# Reading a nanobody interface with thioredoxin

The starting design is a nanobody modelled against a short, proline-rich stretch of thioredoxin from Liquorilactobacillus. All structures and outcomes here are a model's predictions, and real binding may differ.

Target: MSKVKEISDTNFQEEISQGVNLIDFNAVWCPPCQMMKPILAHLSENPEFATVGFKSLDVDHSPAIAQQLQIQGIPTFILTKDGKIVDRITGFIPEPALAQRIKQYL

Starting nanobody: QVQLQESGGGLVQAGGSLRLSCKASGITFSKYIMTWYRQAPGKERELVALIYTSGYVLTVDSVKGRFTISRDNVQNTVYLEMNNLKPEDTAVYYCNAANLRARVNYWGQGTQVTVSS

Predicted complex (target, then binder):
Amino acid sequence: MSKVKEISDTNFQEEISQGVNLIDFNAVWCPPCQMMKPILAHLSENPEFATVGFKSLDVDHSPAIAQQLQIQGIPTFILTKDGKIVDRITGFIPEPALAQRIKQYL
Amino acid sequence: QVQLQESGGGLVQAGGSLRLSCKASGITFSKYIMTWYRQAPGKERELVALIYTSGYVLTVDSVKGRFTISRDNVQNTVYLEMNNLKPEDTAVYYCNAANLRARVNYWGQGTQVTVSS
Repeated sequence: MSKVKEISDTNFQEEISQGVNLIDFNAVWCPPCQMMKPILAHLSENPEFATVGFKSLDVDHSPAIAQQLQIQGIPTFILTKDGKIVDRITGFIPEPALAQRIKQYL
Repeated sequence: QVQLQESGGGLVQAGGSLRLSCKASGITFSKYIMTWYRQAPGKERELVALIYTSGYVLTVDSVKGRFTISRDNVQNTVYLEMNNLKPEDTAVYYCNAANLRARVNYWGQGTQVTVSS
């Protein structure tokens, strides 16, 4: 069962405040974003990443945070640790590569 | 006026091959990510393969090795070469053109592919 949580402008700061979080900035109509969804779902169910918050933010419904973080291409993945941005990945990324990026901040 | 016109669908026996085409007009084709989707009866539309403006390709696992997407920027056409077709590939296949910077996309009307056992 996927553990990816949908978040928005209204709860973004609270959702990233603690621990390691991976936030997928995406749009429903975006084909590379759609290719990433099963990858994130699979990673969210991997016990190795049980402490990681997997989050999804739709940039069309939550434009304020996307603009504030200067999200200019989608998908974009933001990694946070205890409320601070520690990494940014723009574009499609294969699952093994994404897993390795997340591990760097655990 | 933007138009995407799919063609090449039809009835084929399992193990057979089809080549789908989608001709675009009304867009600067070379600026668009081109994607094939399919929708089987009673199921949600699903992405099959996409090709970036650079020619970089992504294909879903269920058709990997059997389906090949390609594009011809001179003819403003994207193709889907479908080989070793299976009954579960039966669906309406849709062409999609997306420009992520401009935040727009367009859909074709679809072409039926039916694979008999």

Numbering is sequential along each chain, with no antibody scheme applied.

The binder's T35, L47, L50 and A98 surround target P31, while its I33, L50, Y52 and L100 cover target P32. In CDR3, L100, R103 and N105 lie against target W29, and R103 forms a salt bridge with target D60. Framework Y37 hydrogen-bonds to target Q34, and CDR2's L58 rests on target M35 and F92.

Every replacement is in the binder. Each mutant is made from, and compared with, the current lead, initially the starting design.

## I33V and Y52D

Problem: What follows from I33V in CDR1 with Y52D in CDR2?

Solution: Predicted affinity falls sharply. Both original residues touch target P32, and the mutant has no reliable placement. Shortening one and charging the other plausibly strips nonpolar cover from the proline.

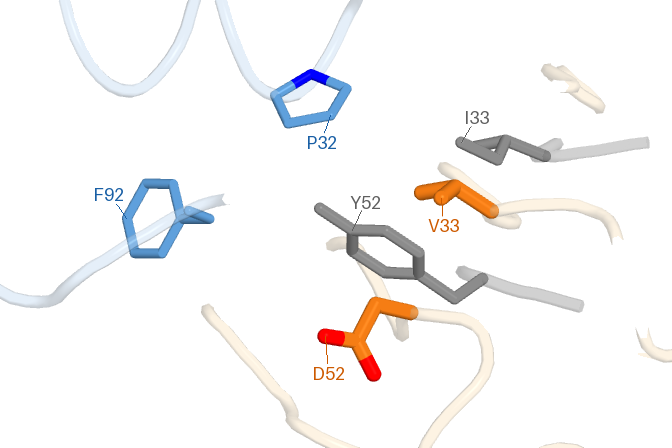
I33V and Y52D near target P32 and F92, with old side chains gray, new ones orange and target residues blue. In every panel, a dashed line is a polar contact in that particular model; some don't hold up in repeat predictions, and the text doesn't count them.

## Y52F and L58K

Problem: How does CDR2 respond to Y52F and L58K?

Solution: The mutant is predicted to bind more tightly and becomes the current lead. F52 keeps target P32 and adds F92, a nonpolar setting that may suit a ring without a hydroxyl. K58 retains leucine's contacts with target M35 and F92, probably through its hydrocarbon stem. Binder N105 also gains a hydrogen bond to the backbone of target W29. Neither replacement can be credited alone.

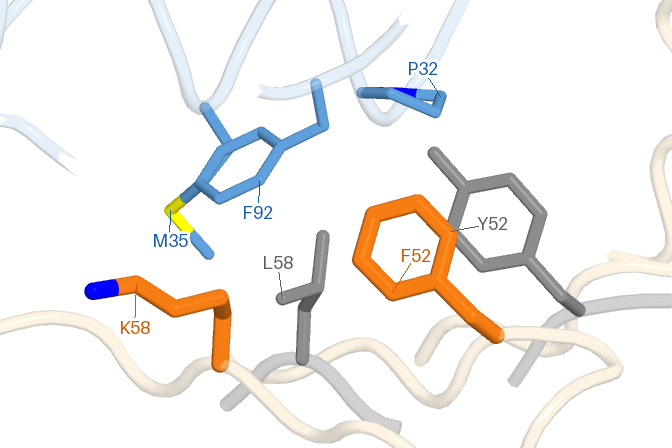
Y52F and L58K beside target P32, M35 and F92.

## L100F

Problem: What does L100F do in CDR3?

Solution: It is predicted to be very harmful. Leucine fits against target W29, C30 and P32, whereas phenylalanine leaves the model unsure of the complex. A broad, rigid ring may fit this spot poorly.

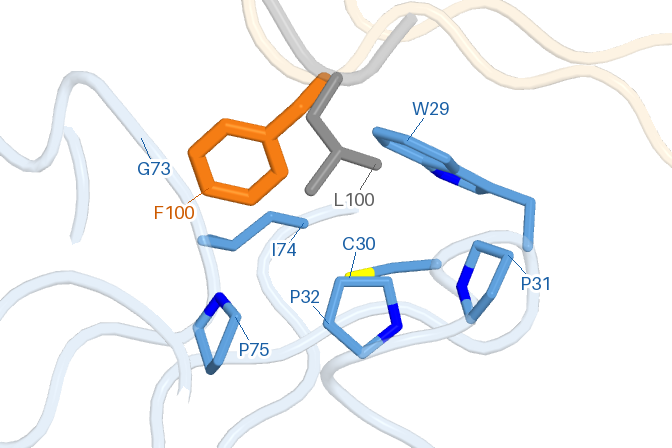
L100F among target W29, C30, P31, P32 and I74.

## K58P and R103D

Problem: How do K58P in CDR2 and R103D in CDR3 fare?

Solution: They are predicted to diminish binding greatly, and no dependable arrangement emerges. Aspartate would put a negative charge near target D60, arginine's salt-bridge partner. Proline could distort the backbone that holds K58 against target M35 and F92.

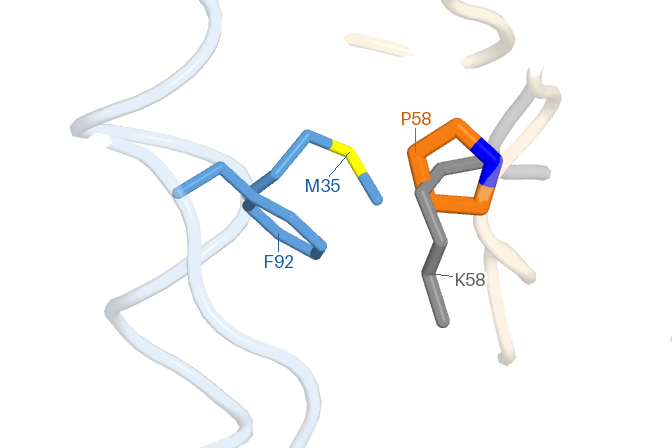
K58P beside target M35 and F92.

## T35I and N105P

Problem: What comes of T35I in CDR1 and N105P in CDR3?

Solution: The pair is predicted to be strongly deleterious, with the binding position left uncertain. Isoleucine may crowd target P31, where threonine sits. Proline cannot supply asparagine's hydrogen bond to target W29 and constrains the loop.

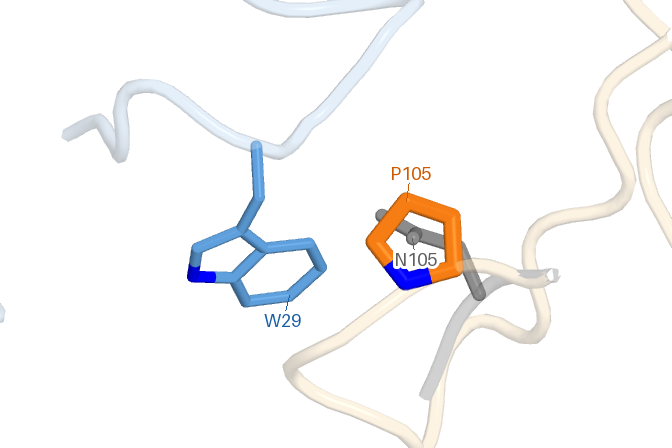
N105P near target W29, overlaid on the earlier design's pose.

## T35Q and N105L

Problem: What about T35Q and N105L at those same positions?

Solution: This mutant is predicted to bind far more weakly and cannot be placed with confidence. Glutamine brings a longer polar chain to target P31, and leucine cannot make the side-chain hydrogen bond to target W29. This pair alone cannot show which matters.

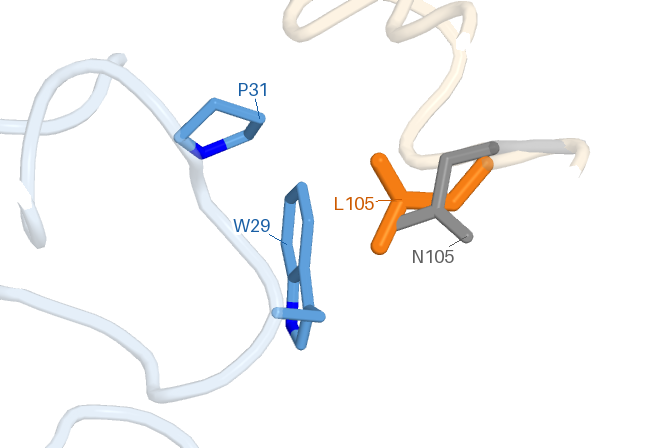
N105L near target W29 and P31, overlaid on the earlier design's pose.

## L100P and R103P

Problem: How does CDR3 take L100P with R103P?

Solution: Predicted affinity drops steeply, and the model finds no convincing complex. Two prolines probably reshape the loop, besides removing the leucine against target W29, C30 and P32 and the arginine paired with target D60.

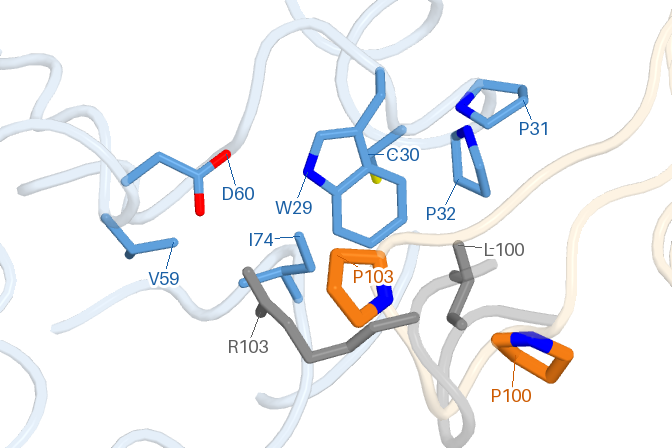
L100P and R103P near target W29, C30, P32 and D60, overlaid on the earlier design's pose.

## T35Y and F52V

Problem: What is the effect of T35Y in CDR1 with F52V in CDR2?

Solution: The combination is predicted to be highly harmful, leaving no trustworthy contacts. Tyrosine may be too bulky beside target P31, and valine too short to span target P32 and F92 as phenylalanine does.

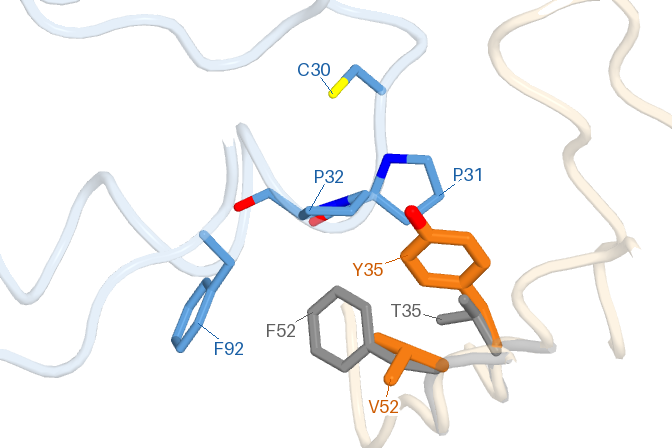
T35Y and F52V near target P31, P32 and F92, overlaid on the earlier design's pose.

## N105L

Problem: What does N105L do by itself?

Solution: It is predicted to boost binding and joins the current lead. The hydrogen bond to target W29's backbone gives way to packing against that residue, suggesting that nonpolar contact is worth more here. The result also points to T35Q as the liability in the earlier pairing.

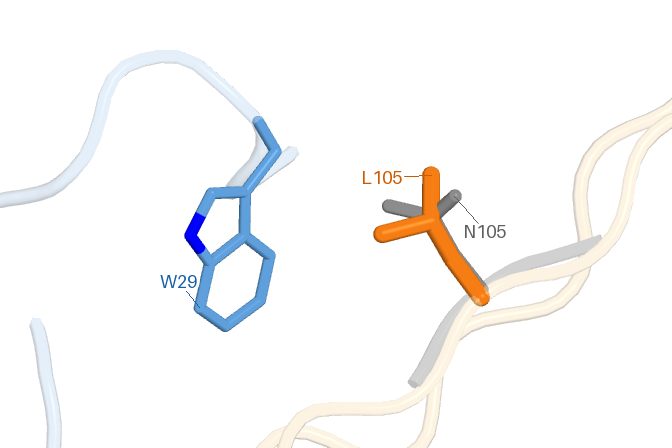
N105L beside target W29.

## L50Y and F52L

Problem: Where do L50Y and F52L in CDR2 take the design?

Solution: Predicted affinity falls a long way, and the placement becomes unreliable. In the current lead, L50 nestles among target P31, P32 and M35, where tyrosine may lack room. Leucine at 52 gives up the flat ring against target P32 and F92.

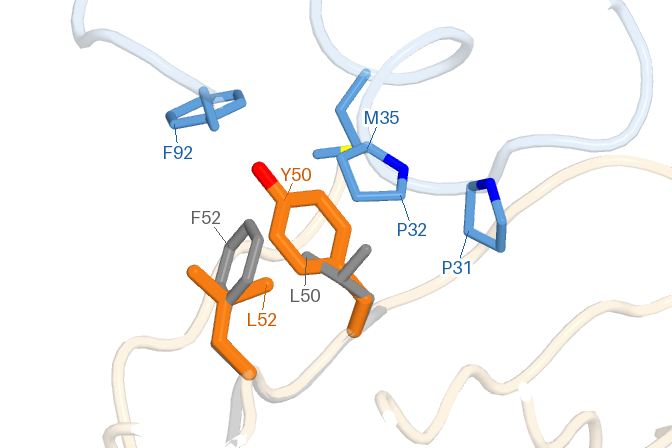
L50Y and F52L near target P31, P32, M35 and F92, overlaid on the earlier design's pose.

## L100W and R103I

Problem: How do L100W and R103I affect CDR3?

Solution: They are predicted to be severely deleterious, with no credible binding geometry. Tryptophan is even larger than the phenylalanine tried against target W29, C30 and P32, and isoleucine cannot form a salt bridge with target D60. Either could be responsible.

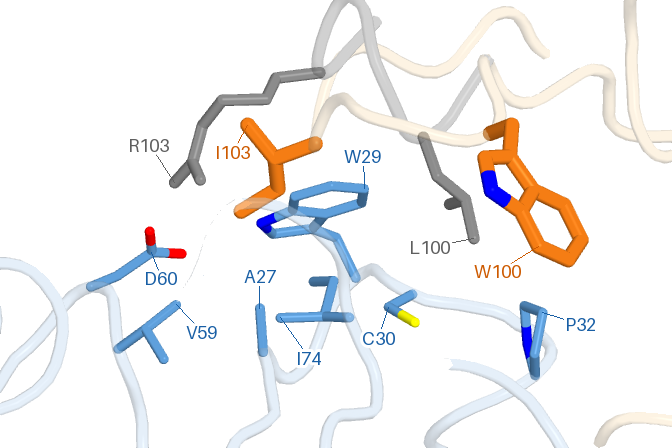
L100W and R103I near target W29, C30, P32 and D60, overlaid on the earlier design's pose.

## F52Y and K58V

Problem: What happens with F52Y and K58V in CDR2?

Solution: The mutant is predicted to bind much more weakly and has no secure position. The earlier contacts explain this poorly, since the starting design accommodates Y52. Restoring the hydroxyl near target F92 while shortening the neighbor on M35 and F92 may weaken that edge.

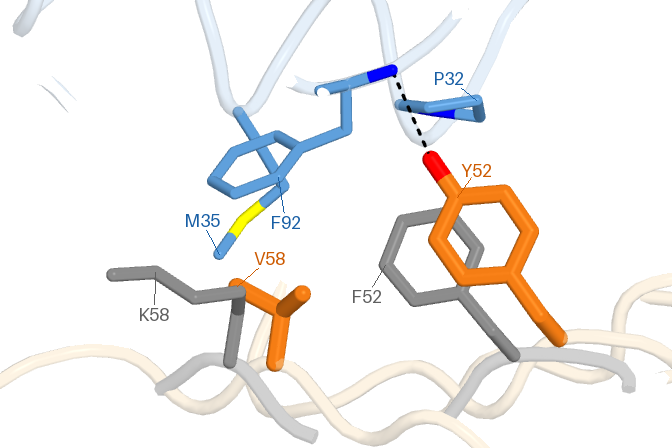
F52Y and K58V beside target P32, M35 and F92.

## A98F

Problem: What is the result of A98F in CDR3?

Solution: It is predicted to diminish binding drastically. Alanine's methyl group touches target P31, and with a ring there the model cannot settle on a complex. Space is probably tight.

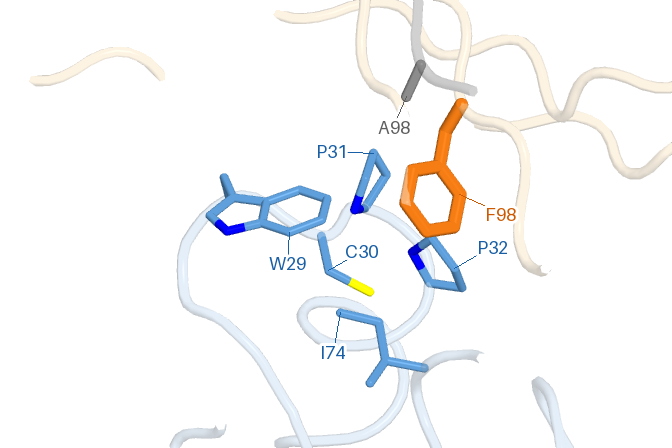
A98F among target W29, C30, P31, P32 and I74.

## F52D and A98F

Problem: How does A98F behave alongside F52D in CDR2?

Solution: Predicted affinity again plunges, with no reliable placement. Aspartate seems ill suited to nonpolar target P32 and F92, but A98F alone already causes a large loss, so the cost of F52D is unknown.

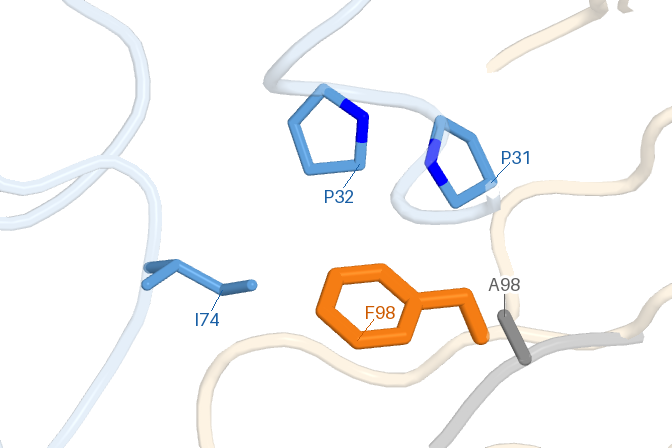
A98F near target P31, P32 and I74.

## T35V and K58I

Problem: What do T35V in CDR1 and K58I in CDR2 bring?

Solution: They are predicted to be beneficial, and both enter the current lead. The partners stay the same: V35 touches target P31, and I58 touches target M35 and F92. Valine matches threonine's size without the hydroxyl, and isoleucine removes a charge. Either may better suit these nonpolar surfaces.

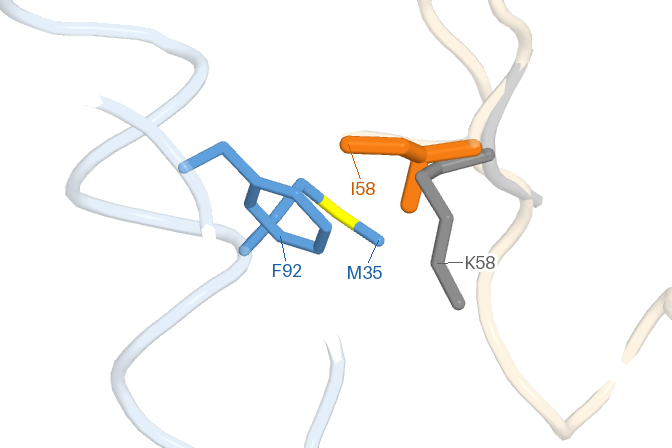
K58I beside target M35 and F92.

## V57P and I58N

Problem: What follows from the adjacent CDR2 replacements V57P and I58N?

Solution: Predicted affinity rises, making this the current lead. Position 57 has no consistent target contact before or after, and N58 keeps target M35 and F92. The contacts do not explain the gain, though proline might steady the local backbone.

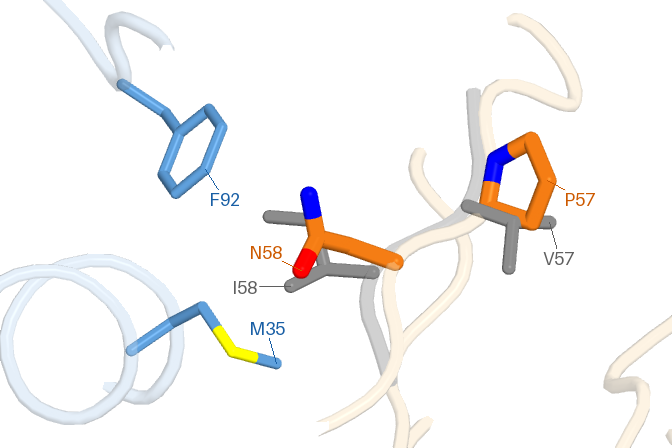
V57P and I58N near target M35 and F92.

## A98F and L100F

Problem: What happens when A98F and L100F are combined in CDR3?

Solution: The pair is predicted to be very harmful. F98 spreads from target P31 onto W29, C30 and P32, the leucine's former partners. F100 keeps target W29 but shifts toward V59, Q72, G73 and I74. Binder L50 gains target P32, while Y37 loses its packing on target Q34. The rings seem to force a rearrangement, so extra contacts need not mean a better fit.

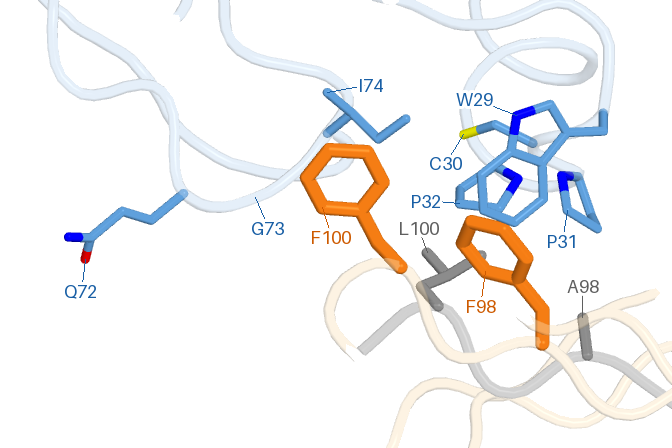
A98F and L100F among target W29, C30, P31, P32, Q72, G73 and I74.

## V35T and Y56E

Problem: How do V35T in CDR1 and Y56E in CDR2 compare?

Solution: They are predicted to be roughly neutral, and the current lead stands. T35 touches target P31 as valine does, while E56 loses tyrosine's contact with target F92. Binder L50 gains target P32, and L105 loses target P31. The ring at 56 appears dispensable, although the replacements could offset each other.

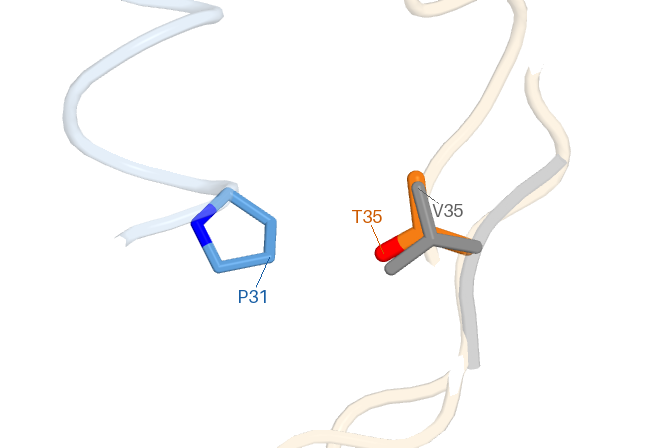
V35T beside target P31.

## What this target wants

The best design overall carries T35V, Y52F, V57P, L58N and N105L. It is predicted to bind far more tightly than the start, with moderate confidence in the modelled interface.

Final nanobody: QVQLQESGGGLVQAGGSLRLSCKASGITFSKYIMVWYRQAPGKERELVALIFTSGYPNTVDSVKGRFTISRDNVQNTVYLEMNNLKPEDTAVYYCNAANLRARVLYWGQGTQVTVSS

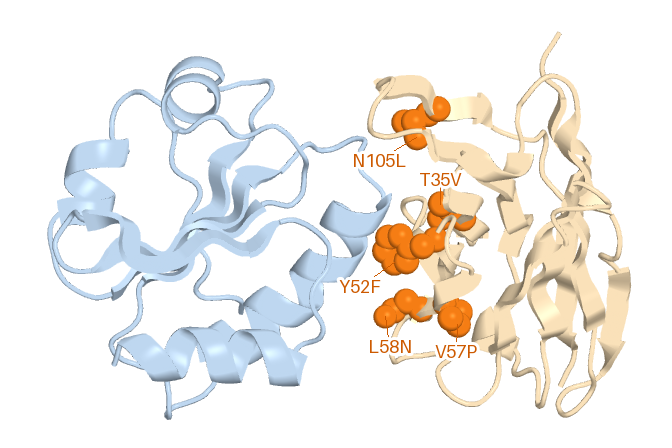
The final complex, with the target pale blue, the binder pale orange and side chains that differ from the start as orange spheres.

The predictions favor a close, largely nonpolar fit around target W29, P31 and P32. That means small binder residues against target P31, valine or threonine at 35 and alanine at 98, with leucines at 100 and 105 against target W29. The best design also keeps I33, L47 and L50 around the prolines and F52 across target P32 and F92.

Two polar links persist: binder R103 with target D60, and binder Y37 with target Q34. Neither is tested alone, but every mutant lacking R103 is predicted to bind far more weakly. Binder position 58, against target M35 and F92, accepts varied chemistry, with asparagine beside P57 in the best design.

The predictions argue against phenylalanine at 98 or 100 and glutamine at 35. On evidence from paired replacements only, they also disfavor other larger residues at 35, 50 or 100, nonaromatic residues at 52, and prolines at 58 or in CDR3's contact positions.